The starting design is a 63-residue minibinder whose two helices lie against an ER-bound oxygenase mpaB/mpaB'/Rubber oxygenase catalytic domain-containing protein from Actinomycetes.

Target: MSTEARLPTVTPLGPDSVAWHVVGDRRLLLGAGTALLLQVAHPVVGAGVHDHSNYTEDPWGRLDRTIDSLLSQVFGGREAVAEAERLREMHKAIKGVDHHGERYHALNPEAYWWVHGSTFWTTVRMHEVFVQPLPDKEKRRFYAEWRRVGLLLGLREHHMPEDLEGFEAYFDDVVANRLEDNHTVRELLRSITMRDTPPPPWWFLPEALWRPVRPAGGNVLTLCAIGLLPPALRERLSLKWTDTDERRLRRLGAITRAAGKRVPDRIRLYPKAYRAKSLDDVH

Starting binder: MDDEEKEYYEELFEAFEIIKEKLVDRLKSNKDDDDDDDGNVMYYIFILVALLFEMEQFREEAE

Binder helix 1 follows the target from Leu205 to Pro215, while helix 2 spans target Trp202, Val213, Val220 and Ile267. All structures and mutation effects here are inferred from computational predictions, not measured. Each round mutates the parent sequence, meaning the best binder so far.

Round 1. Binder Arg26 grazes target Phe204, Met42 meets target Arg26 and Ile267, Val49 meets target Ile255, and Ala50 meets target Ala216 and Val220. True or false: R26V/M42E/V49Y/A50R would boost affinity?

Result: False; predicted affinity falls sharply, and no reliable pose emerges. Added charge and bulk at largely nonpolar contacts may be responsible.

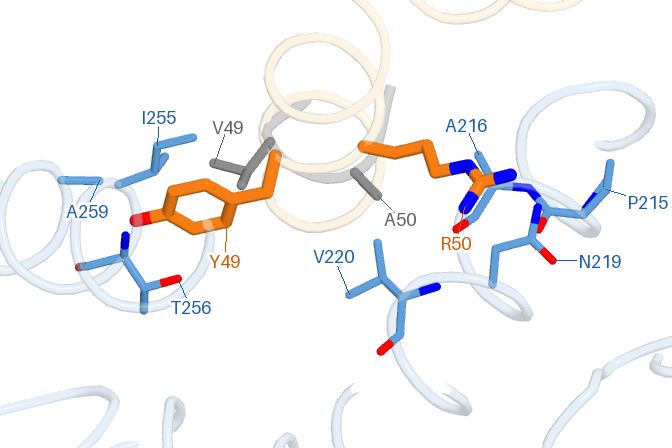
V49Y/A50R overlaid on the parent's pose, with old side chains gray, new ones orange, and target residues, including Ala216, Val220 and Ile255, blue. Only one of the repeated predictions is pictured each time, with dashes for its possible hydrogen bonds; the discussion ignores those that don't recur across predictions.

Round 2. Binder Ala15 brushes target Leu209 and Pro212, Tyr43 and Tyr44 share target Trp202, and Glu56 has no lasting partner. Following A15L/Y43F/Y44K/E56T, how does the binder compare with its parent?

Result: It is predicted to bind far worse and cannot be placed with confidence. Lysine may suit the aromatic patch poorly, though its effect is not isolated.

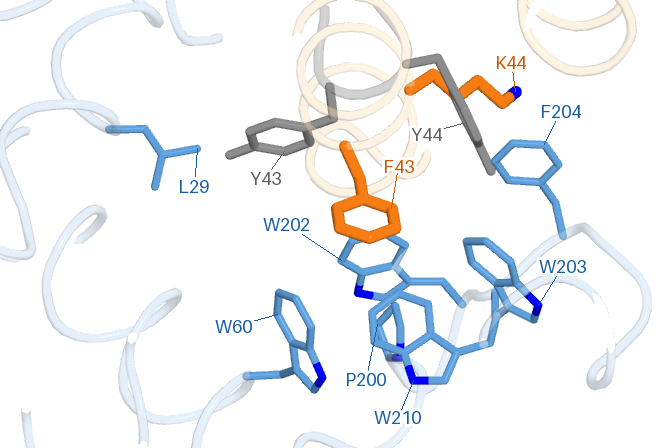
Y43F/Y44K near target Leu29, Trp202 and Trp203.

Round 3. Binder Asp38 forms a salt bridge with target Arg266. If D38N were made, would binding suffer?

Result: No, predicted binding improves, and D38N is carried forward. Asn38 loses the bridge but rests on target Arg266 and Ile267. Binder Asn30 gains a hydrogen bond to target Arg266, and Asp35 pairs with target Arg275. Removing one charge may let this very acidic stretch settle better.

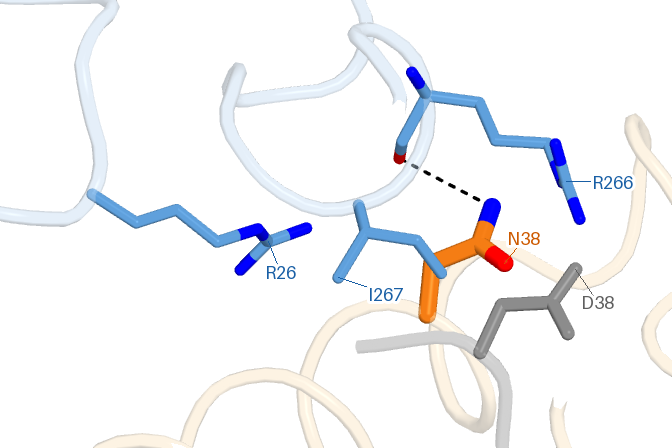
D38N beside target Arg266 and Ile267.

Round 4. Binder Glu54 touches target Ala216 and hydrogen-bonds to target Asn219. Is binding worse or better with E54N?

Result: Neither; predicted binding is about level, so the parent stays. Asn54 keeps both contacts and bonds to the target's Ala216 backbone, suggesting that charge is dispensable here.

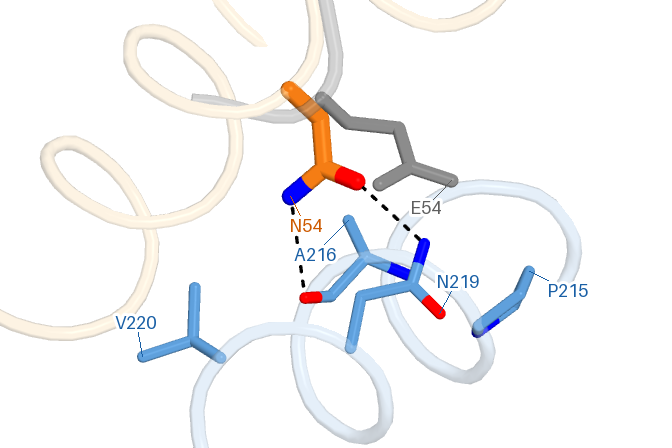
E54N beside target Ala216 and Asn219.

Round 5. Binder Tyr43 and Tyr44 lie on the target's Trp202 patch, Phe53 spans target Val220, Leu252 and their neighbours, and Gln57 lacks a stable contact. What would you expect from Y43N/Y44M/F53M/Q57M?

Result: Expect stronger binding, probably; all four join the parent sequence. Asn43 keeps target Trp202, Met44 meets target Phe204, Met53 covers a smaller patch, and Met57 remains free. Flexible methionines may fit more easily than rings, but no single mutation can be credited.

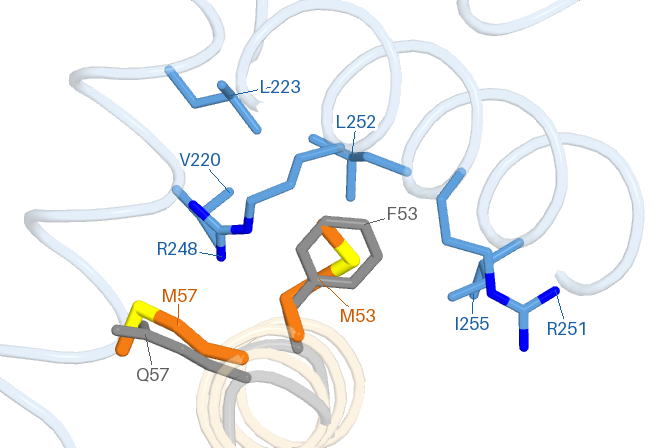
F53M/Q57M near target Val220, Arg248 and Leu252.

Round 6. Binder Glu54 still contacts target Ala216 and Asn219. Is E54N tolerated in this new parent without loss of affinity?

Result: Yes, with computed affinity about unchanged; it is not kept. The extra backbone hydrogen bond appears again, apparently without net benefit.

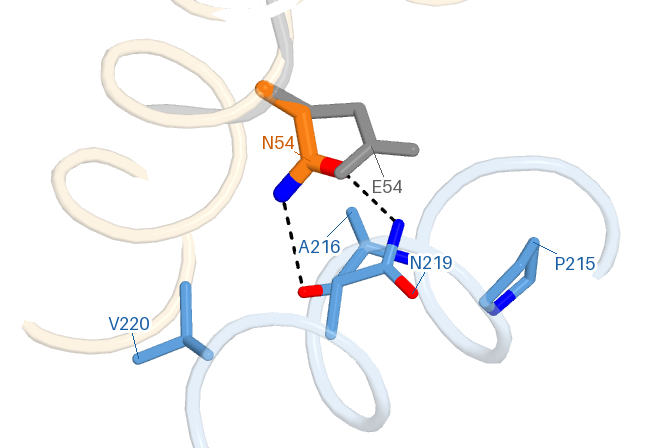
E54N with target Ala216, Asn219 and Val220.

Round 7. Binder Leu12, Ile19 and Arg26 touch target Pro212, Leu205 and Phe204 respectively, while Ala50 faces target Val220. True or false: L12V/I19T/R26V/A50I would boost affinity?

Result: False; modelled affinity drops steeply, leaving no trustworthy pose. Shortening three helix 1 side chains may loosen their grip, but the individual effects cannot be separated.

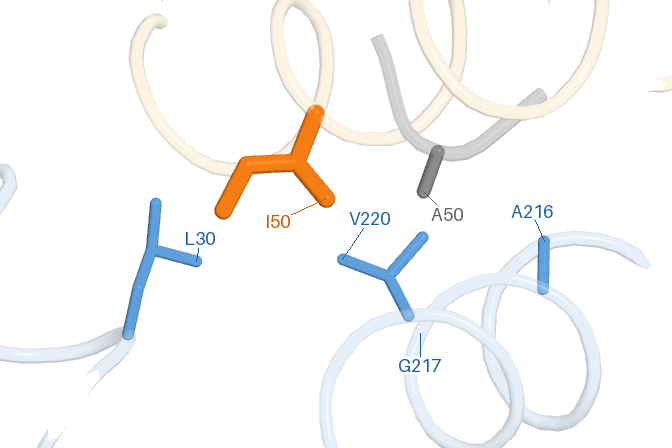
A50I near target Ala216, Gly217 and Val220.

Round 8. Binder Arg26 touches target Phe204, Phe46 the target's Arg26–Leu30 stretch, Ile47 target Trp202, Trp203 and Val213, and Ala50 target Ala216 and Val220. Following R26F/F46M/I47Y/A50M, how does binding compare?

Result: It is predicted to be comparable, and the parent stands. Phe26 disengages and Met46 keeps only target Leu30, while Tyr47 reaches target Leu205 and Met50 adds target Gly217. Gains and losses may cancel.

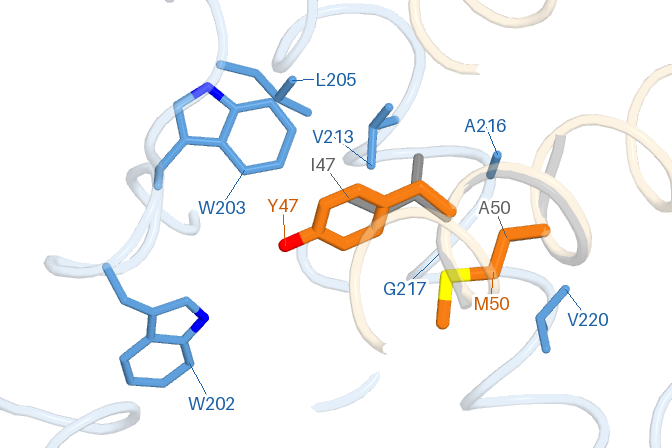
I47Y/A50M near target Trp203, Val213 and Gly217.

Round 9. Binder Asn40 rests against target Phe204. If N40I were made, would binding suffer?

Result: No, predicted binding holds steady, and the mutation is left behind. Ile40 adds target Trp202, but extra nonpolar contact here seems to offer little.

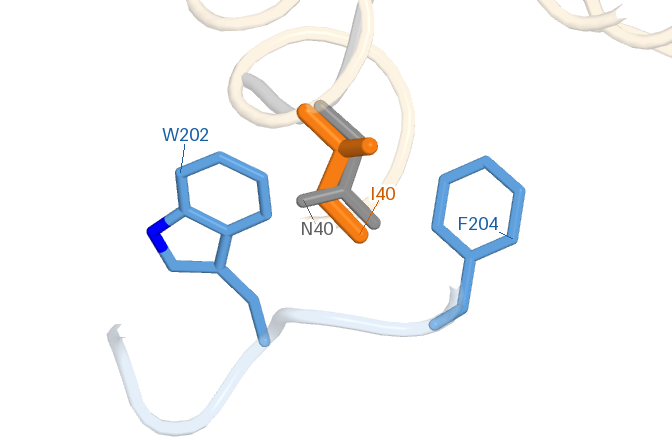
N40I beside target Trp202 and Phe204.

Round 10. Binder Asp2 has no regular partner, Asp32 pairs with target Arg266, Asn40 touches target Phe204, and Ala50 meets target Ala216 and Val220. Is binding worse or better with D2T/D32K/N40R/A50I?

Result: Better, by prediction, and all four are kept. Ile50 adds target Gly217, Arg40 retains target Phe204, and binder Glu60 gains a salt bridge to target Arg248. Fuller packing may help outweigh placing Lys32 near the target's equally positive Arg266. Evidently A50I need not cause the collapse seen in round 7.

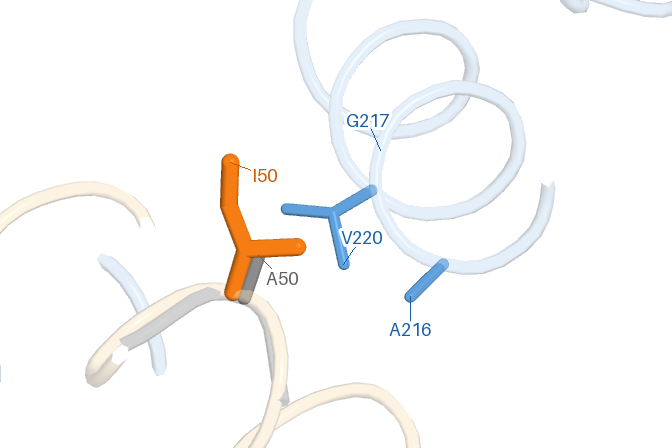
A50I against target Ala216, Gly217 and Val220.

Round 11. Binder Asp35 touches target Pro271 and pairs with target Arg275. What would you expect from D35E?

Result: Expect roughly unchanged binding; the parent remains. Glu35 preserves both interactions, so either acid appears to serve.

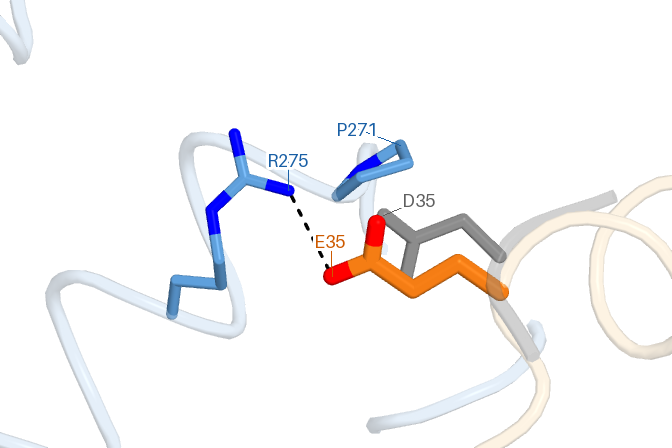
D35E beside target Pro271 and Arg275.

Round 12. Binder Leu27 makes no consistent contact, Met42 touches target Arg26 and Ile267, and Ile50 and Glu54 cover the target's Ala216–Val220 turn. Is L27F/M42Y/I50D/E54V tolerated without loss of affinity?

Result: No, predicted affinity falls. Tyr42 keeps the same partners, but Asp50 retains only target Val220, and Val54 cannot hydrogen-bond to target Asn219. Both the charge on a nonpolar patch and the missing bond plausibly contribute.

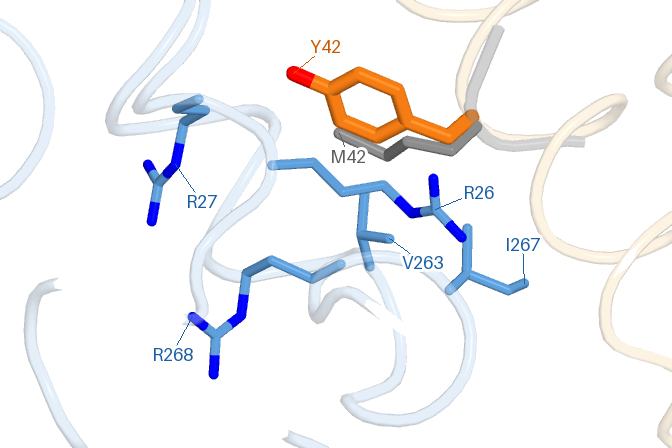
M42Y near target Arg26 and Ile267.

Round 13. Binder Asn38 touches target Arg266 and Ile267, Arg40 touches target Phe204, and Ile47 and Leu51 share target Val213. True or false: N38Y/R40H/I47K/L51A would boost affinity?

Result: False; computed affinity falls greatly, and the binder shifts. Lys47 pairs with target Asp64, Ala51 meets target Ala216, and His40 disengages. The new salt bridge probably cannot replace the lost hydrophobic packing.

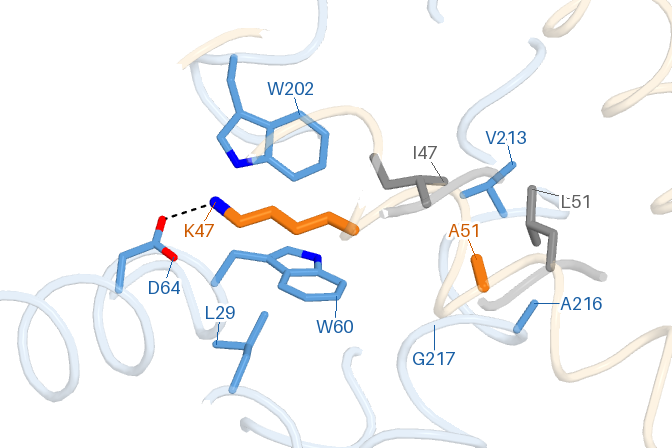
I47K/L51A near target Trp60, Asp64 and Val213, with the parent overlaid on the new pose.

Round 14. Binder Ala15 skims target Leu209 and Pro212, Asp35 pairs with target Arg275, Val41 touches target Ile267, and Ile50 sits over target Gly217. Following A15D/D35T/V41E/I50F, how does binding compare?

Result: It is predicted to be far worse, with no dependable pose. Acids beside nonpolar residues, a lost salt bridge or an oversized ring could each contribute.

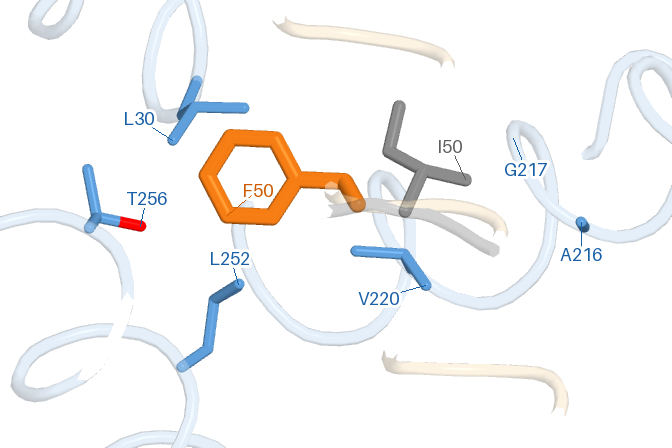
I50F overlaid on the parent's pose near target Ala216, Gly217 and Val220.

Round 15. Binder Tyr8 touches target Pro215, Ile18 target Leu209, and Asn38 target Arg266 and Ile267, while Glu60 pairs with target Arg247 and Arg248. If Y8I/I18Y/N38D/E60D were made, would binding suffer?

Result: Yes, modelled binding suffers. Tyr18 adds target Pro206 and Asp38 regains its salt bridge, but Ile8 and Asp60 lose their partners. Those losses, along with reversing round 3, likely explain the decline.

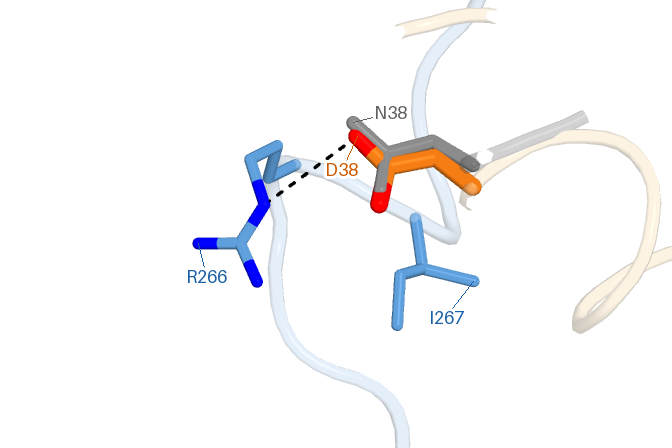
N38D beside target Arg266 and Ile267.

Round 16. Binder Leu51 nestles against target Val213. Is binding worse or better with L51A?

Result: Far worse, by prediction. Ala51 scarcely reaches target Val213, Ala216 and Gly217, and binder Met57 and Glu60 lose their bonds to target Arg248. This lone mutation suggests that leucine's bulk anchors helix 2.

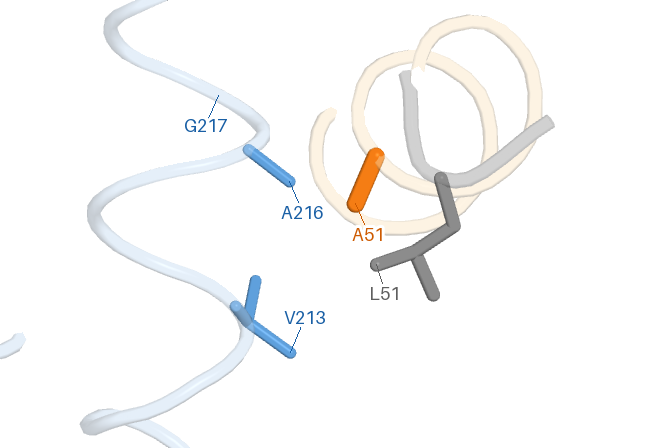
L51A near target Val213, Ala216 and Gly217.

The best design comes from round 10 and carries D2T/D32K/D38N/N40R/Y43N/Y44M/A50I/F53M/Q57M. Its interface is confidently modelled, and its predicted binding is far better than at the start.

Final binder: MTDEEKEYYEELFEAFEIIKEKLVDRLKSNKKDDDDDNGRVMNMIFILVILLMEMEMFREEAE

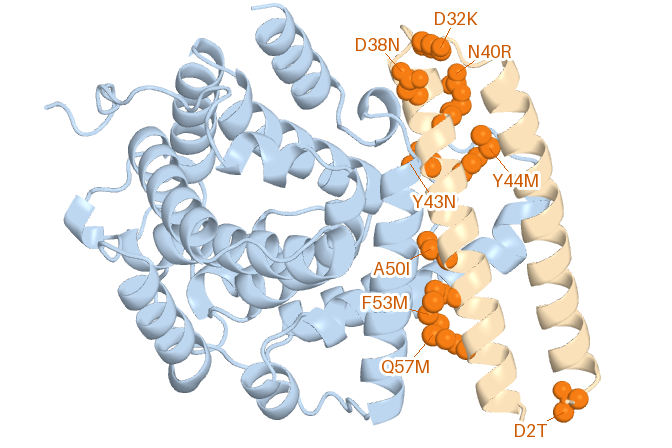
The final complex, with the target pale blue, the binder pale orange, and side chains that differ from the start as orange spheres.

The predictions favor a hydrophobic helix 2 face against target Val213, Ala216, Gly217 and Val220. Binder Leu51 has the clearest support, while Ile47, Ile50, Met44 and Met53 are backed only by combined mutations. On helix 1, Tyr8, Leu12, Ile18 and Ile19 extend the nonpolar contact along the target's Leu205–Pro215 stretch.

Around this core, the predictions favor neutral Asn over Asp at binder position 38 and accept Asp or Glu at 35 and Glu or Asn at 54. Binder Glu60 appears to need its length to reach target Arg247 and Arg248. They argue against shrinking Leu51 and, less certainly, against charges at binder positions 41, 42, 44, 47 and 50. An added salt bridge or hydrogen bond does not by itself ensure better predicted binding.